# Editing a nanobody against an EthD domain protein

The target is an EthD domain-containing protein from Actinomycetes, and the sequence used here may be one domain of it. The binding site is a largely nonpolar surface formed by helices, strands and their connecting loops. The binder is a nanobody. All structures and effects on binding described here are predicted by computation, not measured in a laboratory.

Target sequence: MARTIMMVFTNPRSAEQEAEYNAWYNQVHLKELLDVPGVVAATRYRVAEGAGTTEPSHRYVALYEVEGEPAAVFGALATRTADMSMSPALDTEGAQVVFWEAIDGGSLSR

Starting nanobody: QVQLVESGGGLVQVGGSLRLSCVVSGSFFSLSVVGWYRQAPGKRREMVADITGDGSTDYAGSVKGRFTISRDNAKKTSYLQMNNVKPEDTGVYYCRLLGVFEYWGQGTQVTVSS

A model of the two together, with the target as the first chain:
Amino acid sequence: MARTIMMVFTNPRSAEQEAEYNAWYNQVHLKELLDVPGVVAATRYRVAEGAGTTEPSHRYVALYEVEGEPAAVFGALATRTADMSMSPALDTEGAQVVFWEAIDGGSLSR
Amino acid sequence: QVQLVESGGGLVQVGGSLRLSCVVSGSFFSLSVVGWYRQAPGKRREMVADITGDGSTDYAGSVKGRFTISRDNAKKTSYLQMNNVKPEDTGVYYCRLLGVFEYWGQGTQVTVSS
């Protein structure tokens, strides 16, 4: 289990572009992120309808598991971003990125 | 919303100095790569300098020893100190922020006159 995750919260630019945004994210973008040294897994989630969720600012999140120093992984990512294939269906201006670190003793399972 | 705002451009005489600033808002700044690019009329936009989150710098050969890139993470600002400017330094200077995504400012004009 990676001790660090990076969550990227995004929306499609419009409802009309949502299908294009999801196809691009799943078929192109996740693969490009996995090529970044230290990014070892990628999973996307959407807001679950009917779950009693507070009104979210973003309907989608990409969760990346990160191994190694977060600063080094982000630095490697930053040097590759200009060469990535970005979709016009993505709202990049509204995106939010957060790194999360595991808390010692903060994991249980059944 | 992510915004990059360049400032500090203007008219400067050959051999003079000018300091450009790029203020970033709406984005995580301290680990991003900040770059300065320039474009003269009729030419391609070219890299001038960049600085990584940990402070490592790289310069175009044409500006080494004359320009210095720096950053202040608390102010979310990058600076380009331009010394001993030459006519070929004339152009629009753009700030670029690379993180998970790529962002560009609108640019600031630098004109070197003799």
């Amino acid at each position: 289990m990676a001790r660090t995750i990076m969550m990227v919260f995004t929306n499609p630019r419009s409802a009309e572009q949502e299908a294009e945004y999801n196809a691009w994210y799943n078929q192109v973008h996740l693969k490009e992120l996995l090529d970044v040294p230290g990014v070892v897994a990628a999973t996307r989630y959407r807001v679950a309808e009917g779950a009693g969720t507070t009104e979210p600012s973003h309907r989608y999140v990409a969760l990346y598991e990160v191994e190694g120093e977060p600063a080094a992984v982000f630095g490697a990512l930053a040097t590759r971003t200009a060469d990535m294939s970005m979709s016009p269906a993505l709202d990049t201006e509204g995106a939010q990125v957060v790194f999360w670190e595991a808390i010692d003793g903060g994991s249980l399972s059944r | 919303q992510v915004q990059l705002v360049e400032s500090g451009g203007g008219l400067v005489q050959v051999g003079g100095s000018l300091r450009l600033s790029c203020v970033v808002s709406g984005s995580f700044f301290s680990l991003s790569v900040v770059g300065w690019y320039r474009q003269a009329p009729g030419k391609r936009r070219e890299m001038v300098a960049d600085i990584t989150g940990d402070g490592s710098t790289d310069y175009a050969g044409s500006v080494k020893g004359r320009f210095t890139i720096s950053r202040d993470n608390a102010k979310k600002t990058s600076y380009l100190q331009m010394n001993n400017v030459k006519p070929e330094d004339t152009g629009v200077y753009y700030c670029r922020l690379l993180g998970v995504f790529e962002y560009w400012g609108q640019g600031t004009q630098v004109t070197v006159s003799s």

Residues are numbered sequentially along each chain, without an antibody numbering scheme. At the start, the nanobody's CDR1 loop lies against the target helix bearing A71, F74 and A78, while CDR3 reaches strand residues M6, V8 and V97 and the stretch from M86 to A95. Hydrogen bonds link binder V2, G99 and Y103 to target E93, T81 and T92, respectively. Each design makes one edit to the nanobody and is compared with the parent sequence, the best design so far.

## The CDR3 tip and CDR1

F101M is expected to hurt binding. In the parent sequence, binder F101 sits among target V8, M86, L90, T92 and A95. With methionine, the nanobody cannot be placed on the target with confidence, so there are no new contacts to read. A flexible chain may be a poor substitute for a flat, rigid ring in this pocket.

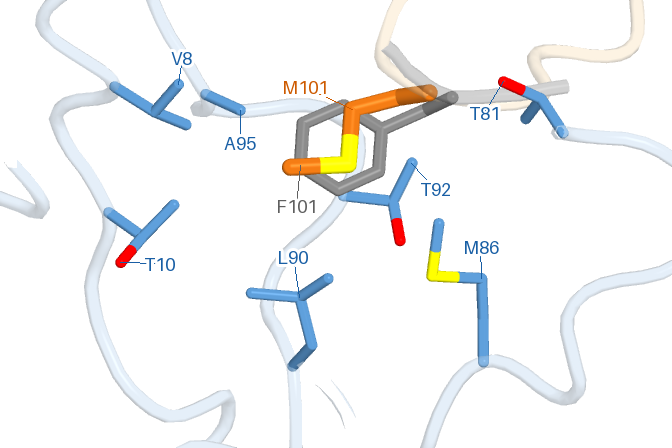
The F101M edit near target V8, M86, L90, T92 and A95, with the old side chain in gray, the new one in orange and target residues in blue. Here and below, any dashes link polar atoms that lie close in one sampled model; a bond that most other predictions lack is treated as absent in the text.

For L31V, the predicted effect is neutral. Binder L31 touches target A71 and F74, whereas the shorter valine reaches only F74. Nearby, binder F28 gains contact with target V97, which may offset the loss. The parent sequence keeps its leucine.

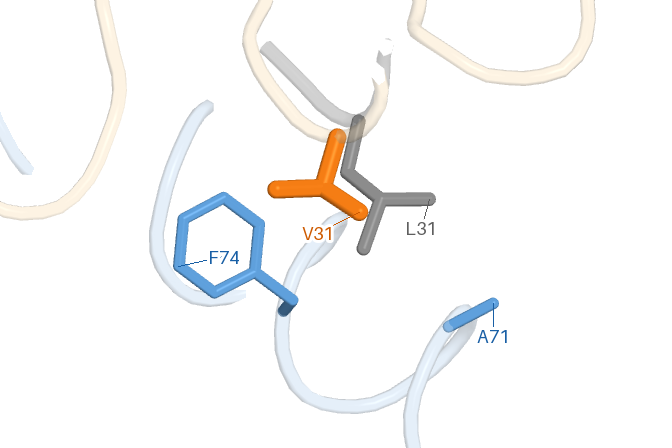
The L31V edit beside target A71 and F74.

F101V has a strongly negative predicted effect. The phenylalanine's contacts, from target V8 across to A95, give way to an uncertain binding arrangement. Valine is hydrophobic too, but it is short and branches next to the backbone, so it probably leaves much of the pocket empty.

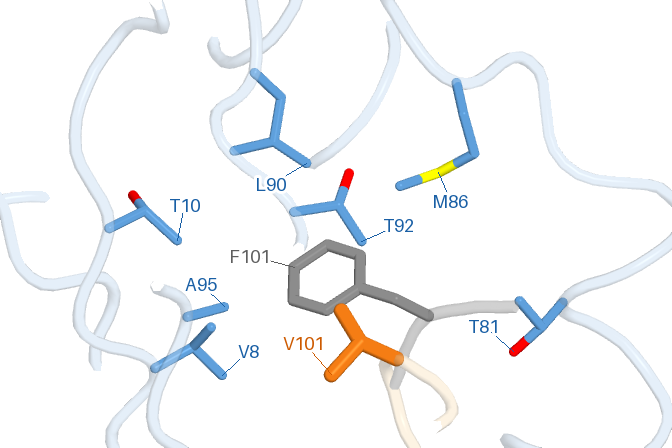
The F101V edit with target V8, T10, T81, M86, L90, T92 and A95.

L31W is expected to help. Tryptophan keeps the leucine's contacts with target A71 and F74 and extends to target P70 and F99. Its broad indole ring suits a patch of proline and aromatic side chains, and likely buries more nonpolar surface. Elsewhere, binder V100 now touches target F74, and binder Q1 forms a hydrogen bond to the backbone of target G94. L31W is carried forward into the parent sequence.

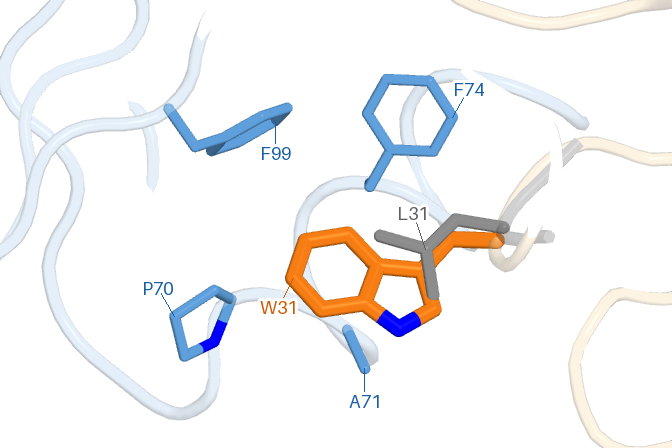
The L31W edit among target P70, A71, F74 and F99.

## CDR3 against the strands and helix

The predicted effect of V100W is negative. Binder V100 nestles against target M6, V8, F74, L77 and V97. Tryptophan reaches further, to target L33 and Y64, but loses F74. Binder F101 also loses target V8, and the hydrogen bonds from binder Q1 and V2 to the target backbone disappear. The large ring appears to make room for itself by shifting the rest of the nanobody, so its new contacts come at a price.

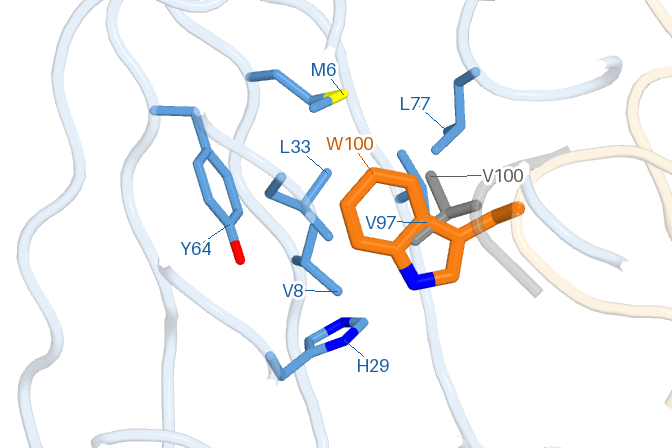
The V100W edit with target M6, V8, H29, L33, Y64, L77 and V97.

L98Y is expected to hurt considerably. Binder L98 rests on target T81, while tyrosine meets A78 instead. Binder F28 and V100 both lose target F74, and Q1 loses its hydrogen bond to target G94. These scattered losses suggest that the ring disturbs how the nanobody sits along the helix.

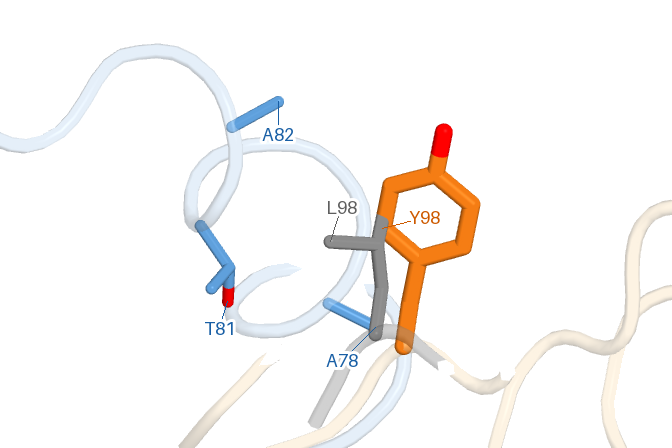
The L98Y edit beside target A78, T81 and A82.

With L98F, the predicted effect is also strongly negative. Phenylalanine makes the same exchange of target T81 for A78, though without the wider losses. Since it lacks tyrosine's hydroxyl, the shared problem is probably the ring itself, which may fit this stretch of helix less well than a branched aliphatic side chain.

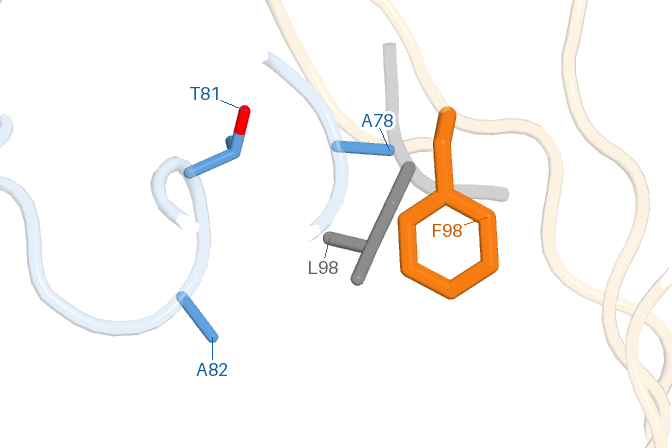
The L98F edit beside target A78, T81 and A82.

## The aromatic side chains of CDR1 and CDR3

W31I is expected to hurt. Isoleucine retains target F74 and F99 but gives up the tryptophan's contacts with P70 and A71. Binder F28 moves from target F74 to V97, binder V100 loses F74, and binder L98 picks up A78. The smaller side chain seems unable to span the patch, and the rearrangement around it does not compensate.

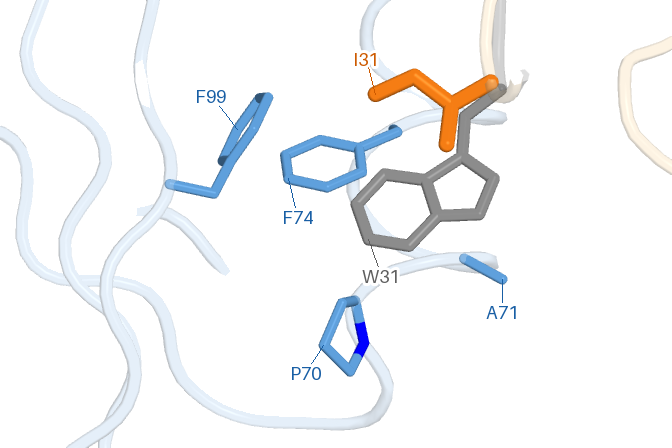
The W31I edit among target P70, A71, F74 and F99.

F101L brings a large negative predicted effect. In the current parent sequence, binder F101 touches target V8, T10, M86, L90, T92 and A95, and leucine holds on to T92 alone. Methionine, valine and leucine are all nonpolar, so their results together suggest that this pocket needs the size and shape of a ring as well as hydrophobicity.

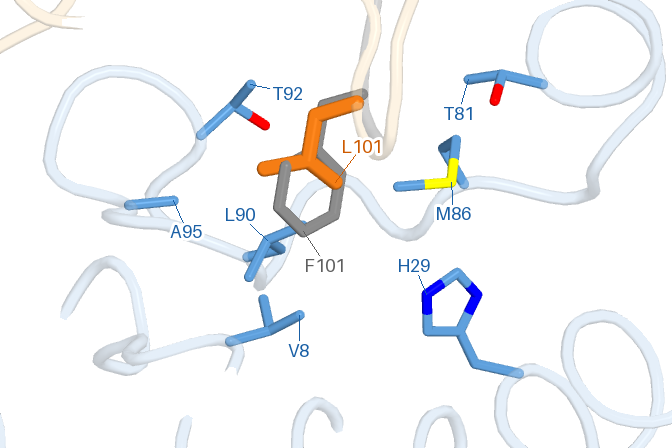
The F101L edit with target V8, H29, T81, M86, L90, T92 and A95.

## The base of CDR3

For R96K, the predicted effect is negative. Binder R96 only grazes target A82, and lysine makes no lasting contact with the target. The hydrogen bond from binder Q1 to target G94 is lost as well. Both side chains are positively charged, so charge alone is evidently not enough.

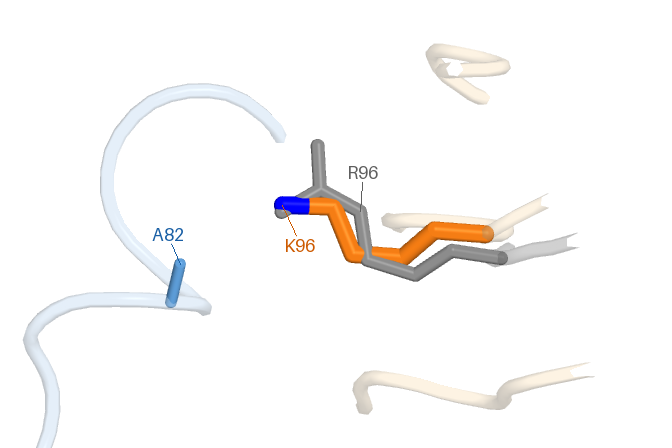
The R96K edit near target A82.

R96G is expected to hurt badly. With the side chain that brushed target A82 removed, the complex has no reliably predicted arrangement. So light a contact does not explain this. One possibility is that arginine supports the shape of CDR3, a role that lysine fills imperfectly and flexible glycine hardly at all.

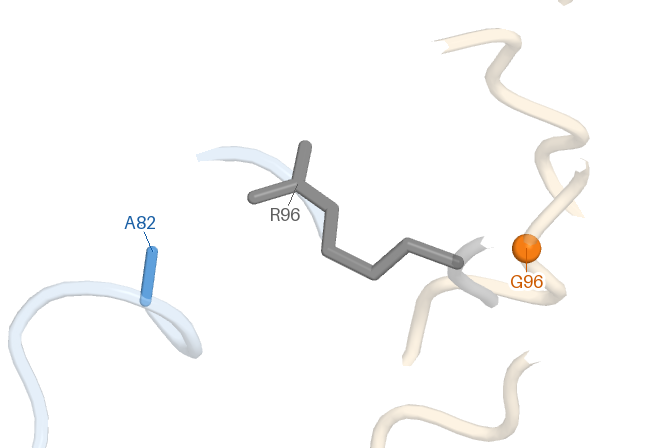
The R96G edit near target A82.

## CDR1 along the helix

V33I has a positive predicted effect. Binder V33 only skims target A78, whereas isoleucine sits firmly against both A78 and T79. It keeps valine's branching near the backbone and adds one carbon, apparently enough to close a small gap against the helix. V33I joins L31W in the parent sequence.

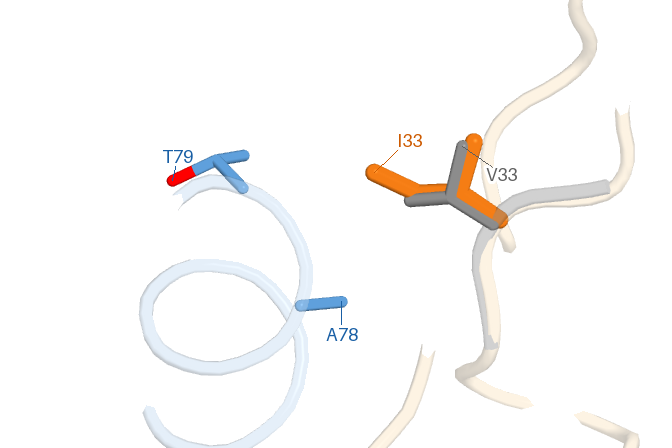
The V33I edit beside target A78 and T79.

W31I, now made alongside I33, is expected to hurt severely. Of the tryptophan's partners on the target, P70, A71, F74 and F99, isoleucine keeps only F74. The edit does more harm here than it did earlier, when it also held F99. Closer packing at binder position 33 therefore does not seem to replace what the indole provides.

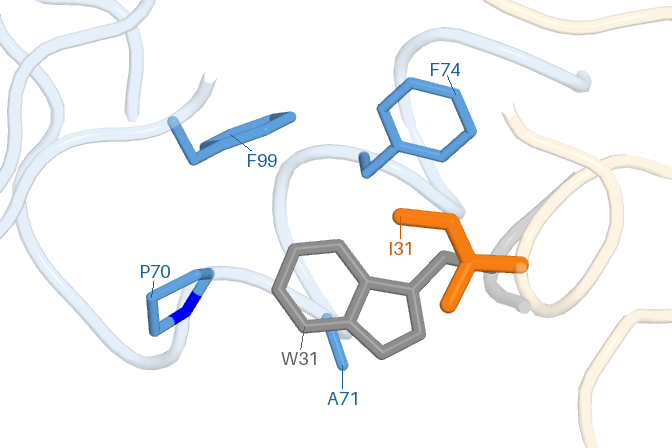
The W31I edit, made in the presence of binder I33, with target P70, A71, F74 and F99.

The predicted effect of S32R is strongly negative. Binder S32 lightly touches target F74, and with arginine there, the nanobody's position on the target becomes uncertain. A long, charged side chain may be hard to accommodate beside this nonpolar surface, though there are no dependable contacts to confirm that.

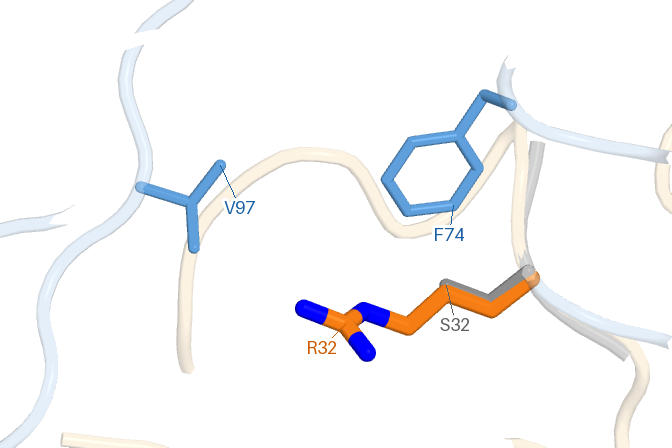
The S32R variant laid onto the parent sequence's pose, with target F74 and V97.

## The CDR3 tip and its pockets

V100A is expected to make little difference. Binder V100 is in close contact with target M6, V8, F74, L77 and V97, while alanine only brushes F74, L77, T81, M86 and V97. Binder F101 also loses target T10 and M86. The contacts do not explain why so much looser a fit costs so little. Together with V100W, this suggests that the position tolerates shrinking better than a large gain in bulk. The parent sequence keeps valine.

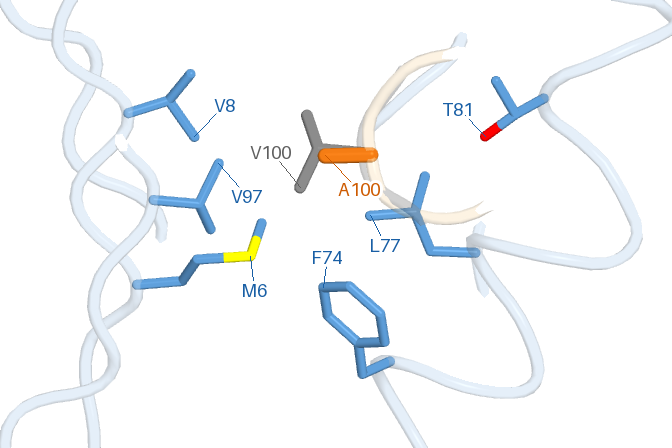
The V100A edit with target M6, V8, F74, L77, T81 and V97.

F101Y leaves predicted binding essentially unchanged. Tyrosine preserves the phenylalanine's contacts with target V8, M86, L90, T92 and A95, loses T10, and both touches and hydrogen-bonds to target H29. The new bond may only repay the cost of taking a hydroxyl out of water. This result supports the inference that the ring is what matters here. The edit is not carried forward.

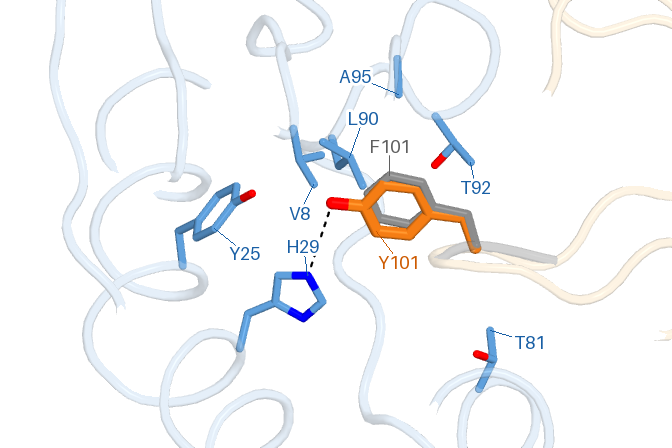
The F101Y edit with target V8, Y25, H29, T81, L90, T92 and A95.

## The whole interface

The best design overall is L31W+V33I. Its predicted effect relative to the starting nanobody is strongly positive, and its interface is modelled with confidence.

Final nanobody: QVQLVESGGGLVQVGGSLRLSCVVSGSFFSWSIVGWYRQAPGKRREMVADITGDGSTDYAGSVKGRFTISRDNAKKTSYLQMNNVKPEDTGVYYCRLLGVFEYWGQGTQVTVSS

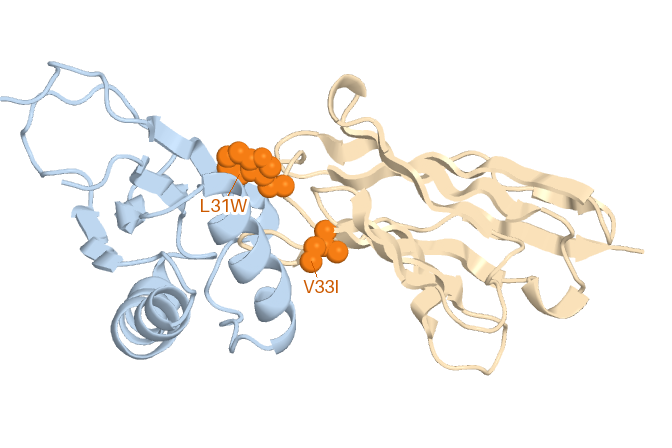
The final complex, with the target in pale blue, the nanobody in pale orange and the side chains changed by L31W+V33I as orange spheres.

The predictions favor a binder that covers this target's nonpolar surface with closely matched shapes. In CDR1, they favor tryptophan at position 31, spanning target P70, A71, F74 and F99, and isoleucine at 33, against target A78 and T79. Binder F28 adds contact with target F74 and F99. In CDR3, they favor an aromatic ring at 101, either phenylalanine or tyrosine, in the pocket lined by target V8, M86, L90, T92 and A95. Position 100 suits a small nonpolar residue such as valine or alanine, and 98 suits leucine beside target T81 and A82. The hydrogen bonds from binder V2, G99 and Y103 are present in the final design as at the start, although no edit at those positions tests their importance.

The predictions argue against nonaromatic side chains at binder position 101, a smaller aliphatic replacement for W31, aromatic rings at 98, tryptophan at 100 and arginine at 32. They also favor keeping binder R96, even though it scarcely meets the target.